Researcher: How can an antibody grip a surface where exposed phenylalanines, which suit nonpolar partners, lie among lysines that need water or polar company? The target is a cold shock domain-containing protein from Gammaproteobacteria.

Target sequence: MEDPEYYKGIINTYNHLKGFGFIRREKGKDVFFFFEDFIERNANITIGDTVKFIIEKKPKGPRAFKIEVVSGIDQH

Starting antibody Fv: VH: QVQLVQSGAEVKKPGSSVKVSCKASGYTSSFFLAHWVRQAPGQGLEWIGVINVYNGLTAYNQKFKGRATITADKSTSTAYMELSSLRSEDTAVYYCARPYVRGAEYSGSLVVWGQGTLVTVSS VL: QIQLTQSPSSLSASVGDRVTITCSASSSVSYIYWYQQKPGKAPKAWIYKTSYLESGVPSRFSGSGSGTDYTLTISSLQPEDFATYYCQQDENDIYTFGGGTKVEIK

A model of the two together, with the target as the first chain:
């Protein structure tokens, strides 16, 4: 039994009309997400939030799943 | 597995308004963008606009801004398009259509279409 | 709003011919989408994101292009390919369609 590999990133873009965006990572390409990929239903999706997530490779590129906003936003 | 069912054909006089409905049934959670496209007889496709039925946000073809109003009832997954100040050039089949999210990315391809609603504007 | 110009507006070809339809955008777009429409029917999504075939679309269809110039190609025309084909773009949440190309079988 293997633990999923979790990544961290910052919500870089979000199109509210279409319900999709991209998460920027320190390493690697931006990762596509859909608003339904958040664990929390009705999550407030804000550009600049730090999130953790898992990645599944899809035919058209990586997609984020099980997305959570990281609590305790750093004041500095 | 999603179906779009539109309201029936309408005959309208110039200067009046028409409101066409489009109800989604079946698996709807990935089909929340409702587009409206029309086609005059013998003519091409013309995009009118889109609504996100979840949050009510819209975008319109500038040609129709001021005359077209797209609304939605999120509780029934029903979208509406109202066109005011009708004229004979508005005679067309009006379609609703919705994209689906695919794999790792959103494509915008209109993969589900309603049956169309003929609106005839004549005096 | 980005205008799409399709060429030709109509064509006649024989079964087995290679057919190429062009779609030119007034400014650069990221992707072009293609639809097939038969008389009396709603359009069907045919090619998405320039080059990917929708489910059930025969492999004789292909799409290509970038920037402002895009094509749909039918490698060996079949009688069931009689239809009108439309291109579409969606830059900045604003959709536009090309004027259509009617393909007639001789």
């Amino acid at each position: 039994m293997e633990d999923p590999e979790y990544y961290k990133g910052i919500i870089n873009t979000y199109n509210h009309l279409k319900g999709f965006g991209f998460i920027r990572r320190e390493k690697g390409k931006d990762v596509f997400f859909f608003f339904e990929d958040f664990i929390e239903r009705n999550a407030n999706i804000t550009i600049g939030d730090t999130v953790k997530f898992i990645i599944e490779k899809k035919p058209k590129g990586p997609r984020a799943f099980k997305i959570e906003v990281v609590s305790g936003i750093d004041q500095h | 597995q999603v179906q779009l069912v539109q309201s029936g054909a309408e005959v309208k006089k110039p200067g009046s308004s028409v409101k066409v409905s489009c109800k989604a049934s079946g698996y709807t959670s990935s089909f929340f963008l409702a587009h409206w496209v029309r086609q005059a007889p013998g003519q091409g496709l013309e995009w009118i606009g889109v609504i996100n039925v979840y949050n009510g946000l819209t975008a319109y073809n500038q040609k129709f801004k001021g005359r077209a109003t797209i609304t939605a009832d999120k509780s029934t997954s029903t979208a509406y398009m109202e066109l005011s100040s009708l004229r004979s050039e508005d005679t067309a089949v009006y379609y609703c259509a919705r994209p689906y999210v695919r794999g790792a990315e959103y494509s915008g391809s209109l993969v589900v279409w309603g049956q169309g609603t003929l609106v005839t504007v004549s005096s | 709003q980005i205008q799409l110009t399709q060429s030709p507006s109509s064509l006649s070809a024989s079964v087995g011919d290679r057919v190429t339809i062009t779609c030119s955008a007034s400014s650069s777009v990221s992707y072009i989408y293609w639809y097939q429409q038969k008389p009396g029917k709603a359009p069907k999504a045919w090619i998405y994101k320039t080059s990917y075939l929708e489910s059930g679309v025969p492999s004789r269809f292909s799409g290509s292009g970038s920037g402002t110039d895009y094509t749909l190609t039918i490698s060996s025309l079949q009688p069931e390919d009689f239809a009108t084909y439309y291109c579409q773009q969606d830059e900045n949440d604003i959709y536009t369609f090309g004027g259509g190309t009617k393909v007639e079988i001789k």

Modeller: Every structure and binding outcome here is computed; none of these binders has been made or tested. H: and L: mark heavy and light chain residues, numbered sequentially along each chain, and unprefixed residues are the target's. Each round modifies the incumbent, the best design so far.

Researcher: Which is predicted to bind more tightly, H:Val50Trp or the starting design?

Modeller: The starting design, by far. In CDR-H2, H:Val50 rests against Leu17. The variant has no reliable modelled placement, so I can only infer that tryptophan overfills the space.

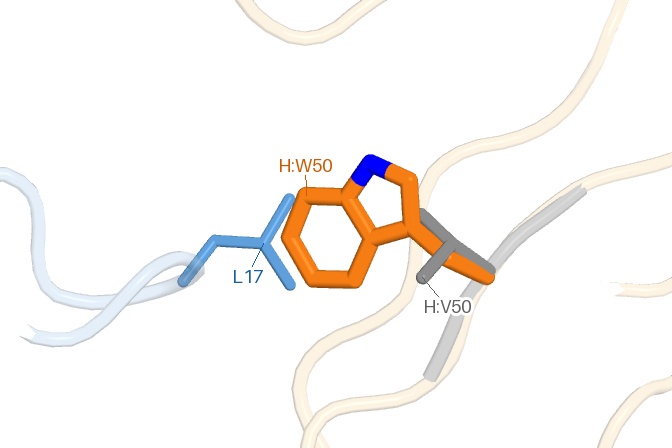
H:Val50Trp overlaid on the earlier pose near Leu17, with the old side chain gray, the new orange and target residues blue. In every panel, a dashed line is a polar contact in that particular model; the discussion ignores those that don't recur across predictions.

Researcher: L:Tyr48Thr would impair recognition. True?

Modeller: Not true; predicted recognition holds steady. Neither side chain at this framework position keeps contact with the target. The incumbent stays.

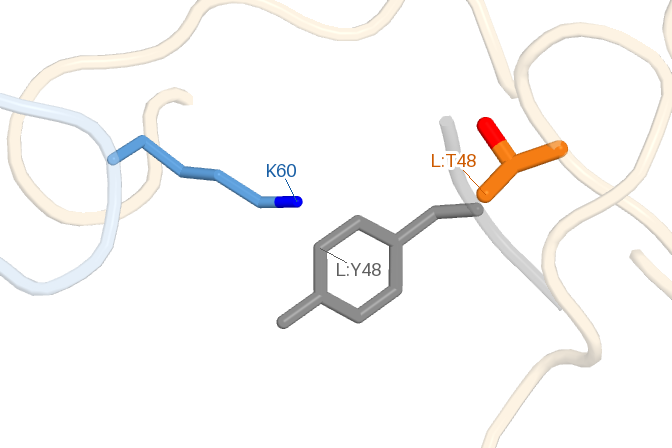
L:Tyr48Thr, shown with Lys60.

Researcher: What's the verdict on H:Leu57Glu+L:Tyr52Asn?

Modeller: Neutral for predicted binding, so neither is kept. Glutamate in CDR-H2 lies against His16 and Leu17 as leucine does, perhaps using its methylenes. In CDR-L2, asparagine gives up tyrosine's contact with Lys60.

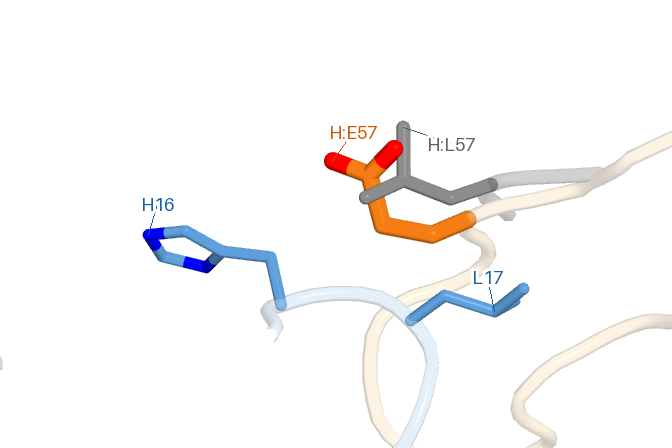
H:Leu57Glu, shown with His16 and Leu17.

Researcher: Is L:Asp93Tyr expected to bind worse than the incumbent?

Modeller: Yes, far worse. This CDR-L3 aspartate hydrogen-bonds to Asn15, touches Leu17 and forms a salt bridge with Lys18. The variant cannot be placed confidently; a bulky, uncharged ring may crowd that target loop.

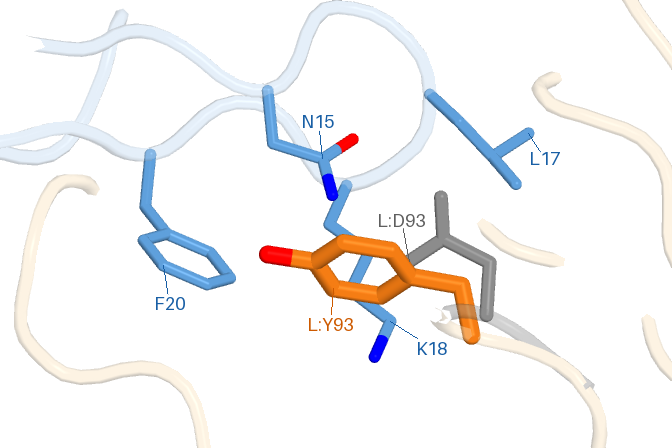
L:Asp93Tyr overlaid on the earlier pose near Asn15, Leu17 and Lys18.

Researcher: Compare H:Leu33Asn+H:Tyr106Trp with the incumbent: which has the tighter predicted binding?

Modeller: The variant, which becomes the incumbent. In CDR-H1, asparagine trades leucine's packing against Leu17 and Lys18 for a hydrogen bond to the Leu17 backbone. In CDR-H3, tryptophan keeps tyrosine's contacts with Lys18 and Phe20 and also reaches Phe32. This round cannot apportion the credit.

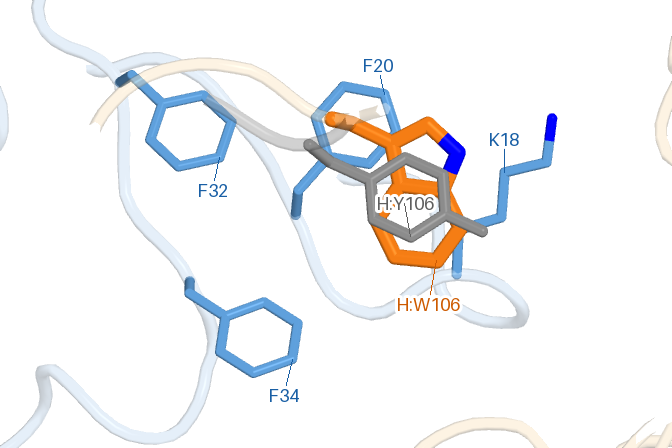
H:Tyr106Trp, shown with Lys18, Phe20, Phe32 and Phe34.

Researcher: Would H:Glu105Tyr impair recognition?

Modeller: Yes, severely, the predictions say. The incumbent's CDR-H3 glutamate lies against Lys60 and pairs with its charge. Tyrosine removes that attraction and adds bulk. Either could matter, but the variant's geometry is uncertain.

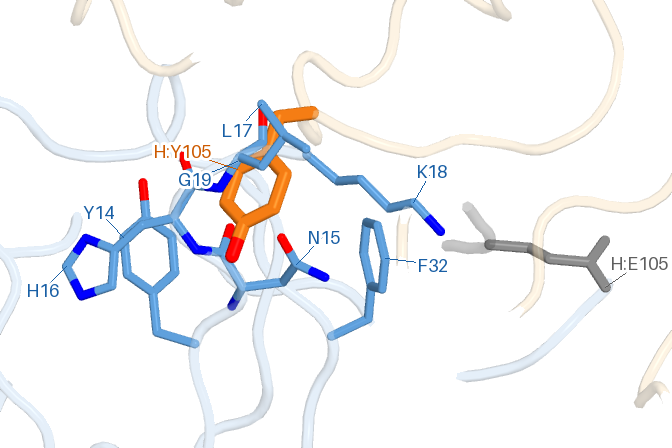
H:Glu105Tyr overlaid on the earlier pose, with His16, Leu17, Lys18 and Phe32.

Researcher: What's the verdict on H:Ser30Lys+H:Ala59Leu?

Modeller: Unfavourable, with much weaker predicted binding. H:Ser30 in CDR-H1 hydrogen-bonds to Glu36, and H:Ala59 in CDR-H2 grazes Leu17. Lysine might seem to suit Glu36, but both replacements need more room. Without a dependable complex, the cause stays open.

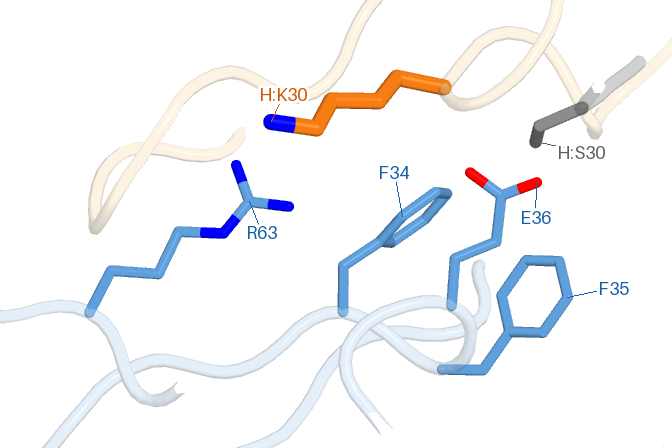
H:Ser30Lys overlaid on the earlier pose near Phe35 and Glu36.

Researcher: Is H:Asn33Asp+H:Glu105His a worse binder in the predictions?

Modeller: Yes, much worse, with no settled placement. Aspartate lacks the amide donor that may underlie asparagine's bond to the Leu17 backbone, and histidine offers Lys60 no negative charge. Either could be responsible.

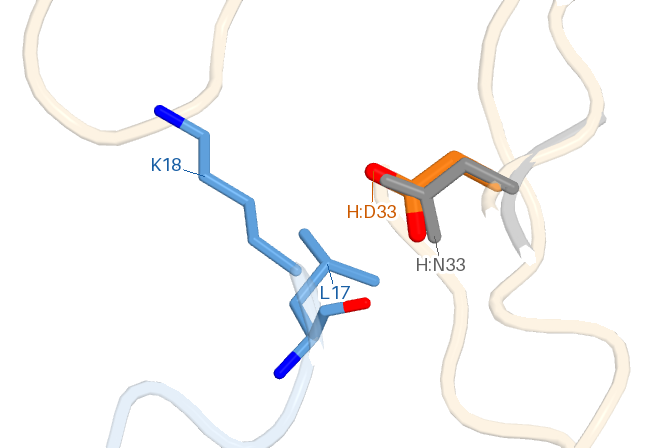
H:Asn33Asp overlaid on the earlier pose near Leu17 and Lys18.

Researcher: Which is modelled as binding more tightly, H:Asn33Leu+L:Asp93Tyr or the incumbent?

Modeller: The incumbent, by a wide margin. The pair removes the polar partners of the Leu17 backbone, Asn15 and Lys18, and no convincing complex emerges. L:Asp93Tyr, damaging alone earlier, may be explanation enough.

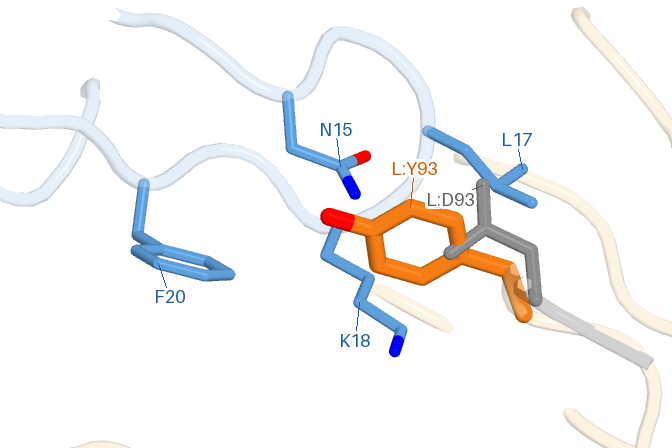
L:Asp93Tyr overlaid on the earlier pose near Asn15, Leu17 and Lys18.

Researcher: H:Ala104Ile+H:Glu105Trp would impair recognition. True?

Modeller: True; predicted recognition falls sharply. H:Ala104 in CDR-H3 nestles among Phe32, Lys58 and Arg63, while its neighbour pairs with Lys60. The new contacts are unresolved, but crowding and lost charge are both plausible causes.

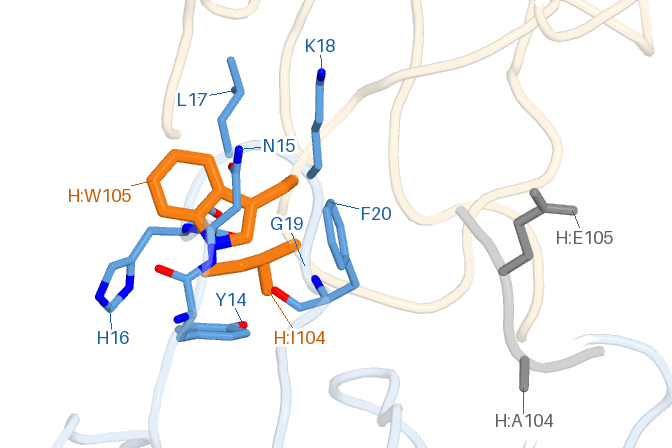
H:Ala104Ile+H:Glu105Trp overlaid on the earlier pose, with target residues Tyr14 through Phe20.

Researcher: What's the verdict on H:Trp106Pro?

Modeller: Strongly unfavourable for computed binding. Proline still meets Phe20 and Phe32 but loses tryptophan's contact with Lys18. It offers less surface and restricts the backbone, which may strain CDR-H3.

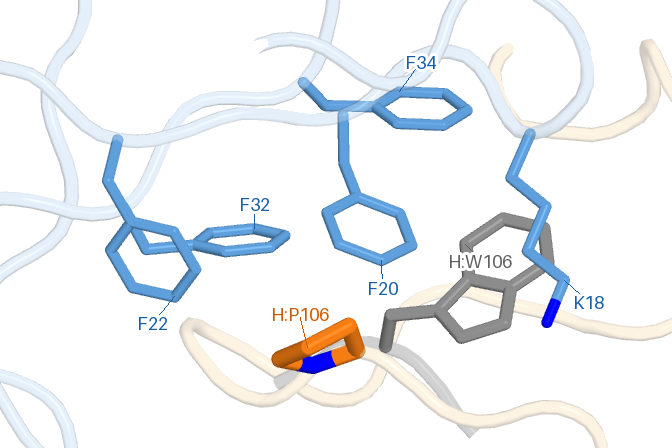
H:Trp106Pro, shown with Lys18, Phe20 and Phe32.

Researcher: Is L:Asp90Asn+L:Asp93Gly predicted to bind worse?

Modeller: Yes, far worse. Both CDR-L3 aspartates form salt bridges with Lys18, and both replacements are neutral. The variant has no trustworthy placement, but enclosing a lysine without a countercharge is probably costly.

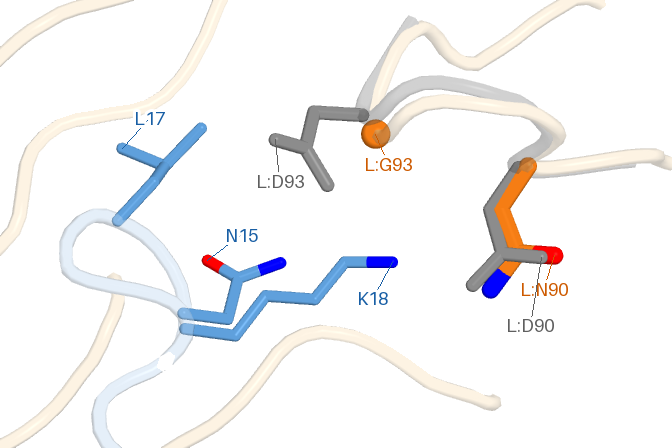
L:Asp90Asn+L:Asp93Gly overlaid on the earlier pose near Asn15, Leu17 and Lys18.

Researcher: Compare H:Gly108Ser+L:Tyr52Asn with the incumbent: which is expected to bind more tightly?

Modeller: The variant, and both replacements carry forward. Serine in CDR-H3 brushes Lys18, where glycine makes no lasting contact, and asparagine drops tyrosine's faint touch on Lys60. These small shifts don't explain the gain, and neither replacement is assessed alone.

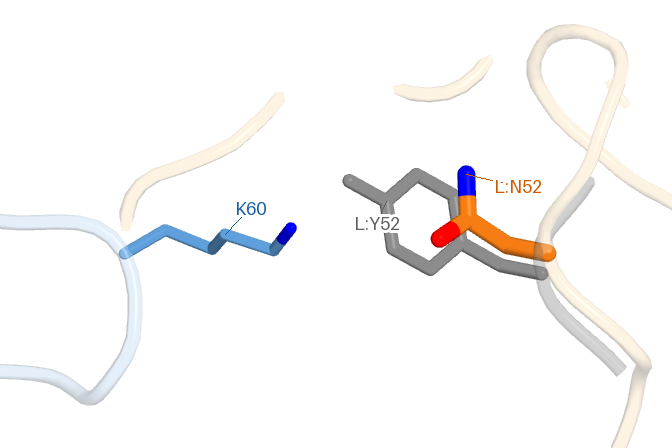
L:Tyr52Asn, shown with Lys60.

Researcher: Would H:Phe32Ile+L:Asp93Thr impair recognition?

Modeller: No, predicted recognition is about the same, so the incumbent stays. Isoleucine in CDR-H1 retains the packing against Phe34 and Phe35 and adds Lys18. Threonine loses the Asn15 hydrogen bond and Lys18 salt bridge, and only skims Leu17. Elsewhere, H:Leu57 gains contact with Leu17 and H:Ser30 releases Glu36. Gains may offset losses, but L:Asp93's charge appears dispensable in this setting, where L:Asp90 remains.

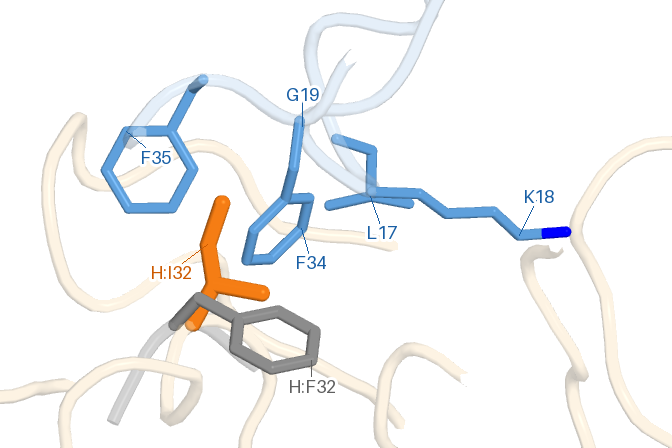
H:Phe32Ile, shown with Lys18, Phe34 and Phe35.

Researcher: What's the verdict on H:Asn52Leu+H:Trp106Leu?

Modeller: Unfavourable, with a large predicted loss of binding. H:Asn52 in CDR-H2 hydrogen-bonds to the backbone of His16 and Leu17, which leucine's side chain cannot do. H:Trp106 spans Lys18, Phe20, Phe32 and Phe34, probably beyond leucine's reach. The variant's placement is uncertain, and the two effects are inseparable.

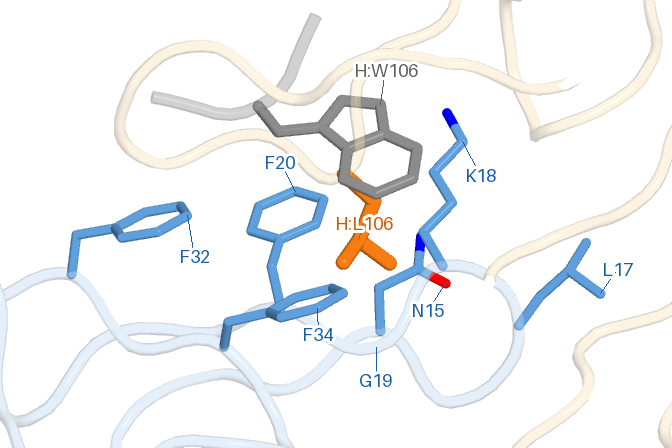
H:Trp106Leu overlaid on the earlier pose near Lys18, Phe20, Phe32 and Phe34.

Researcher: Is H:Trp106Tyr expected to bind worse than the incumbent?

Modeller: No, it is predicted to bind better, and it takes over. The restored tyrosine keeps Lys18 and Phe20 but gives up Phe32 and Phe34, so the contacts don't account for the improvement. This suggests H:Leu33Asn drives the earlier paired gain, although the background now differs.

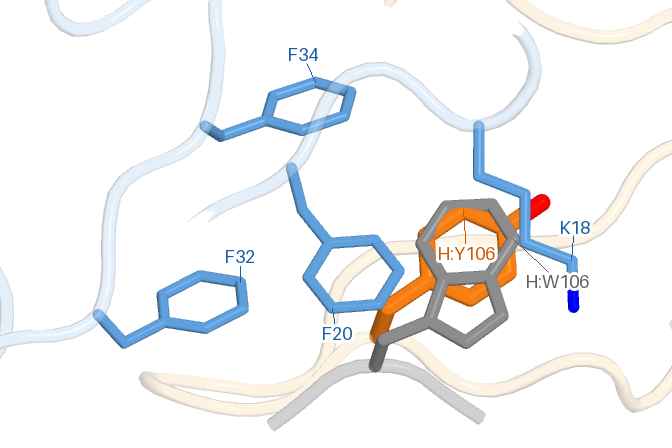
H:Trp106Tyr, shown with Lys18, Phe20, Phe32 and Phe34.

Researcher: Which has the tighter modelled binding, H:Asn33Val or the incumbent?

Modeller: The incumbent. Valine loses the hydrogen bond to the Leu17 backbone and scarcely reaches that residue. H:Tyr106 picks up Phe32, apparently without making up the difference. This single replacement supports the value of asparagine's polar bond.

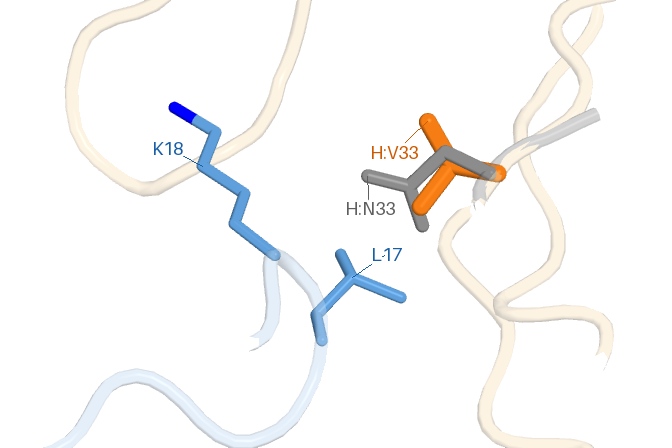
H:Asn33Val, shown with Leu17 and Lys18.

Researcher: Which design ranks highest overall?

Modeller: The one carrying H:Leu33Asn+H:Gly108Ser+L:Tyr52Asn. It is predicted to bind far better than the start, with a confidently modelled interface.

Its sequence: VH: QVQLVQSGAEVKKPGSSVKVSCKASGYTSSFFNAHWVRQAPGQGLEWIGVINVYNGLTAYNQKFKGRATITADKSTSTAYMELSSLRSEDTAVYYCARPYVRGAEYSSSLVVWGQGTLVTVSS VL: QIQLTQSPSSLSASVGDRVTITCSASSSVSYIYWYQQKPGKAPKAWIYKTSNLESGVPSRFSGSGSGTDYTLTISSLQPEDFATYYCQQDENDIYTFGGGTKVEIK

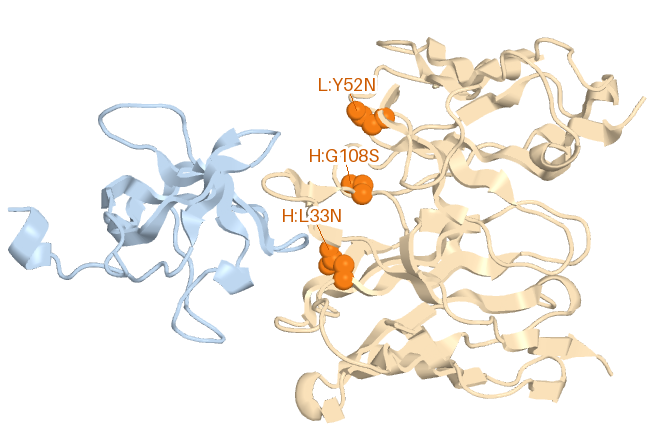
The final complex, with the target pale blue, the binder pale orange and side chains differing from the start as orange spheres.

Researcher: What does this target want from a binder?

Modeller: The predictions favour amides that bond to the backbone of His16 and Leu17: H:Asn33, H:Asn52 and, judging from contacts alone, H:Asn55. They favour a compact H:Val50 against Leu17, negative charge facing Lys18 from L:Asp90 and L:Asp93, and H:Glu105 beside Lys60. The target's aromatic surface suits tyrosine at H:106, ahead of tryptophan, and a hydrophobic residue at H:32.

They disfavour large rings at H:50, H:105 and L:93, proline at H:106, valine at H:33, and neutralizing both light chain aspartates together. Keeping H:30, H:59 and H:104 small also looks prudent, though that evidence comes only from paired replacements.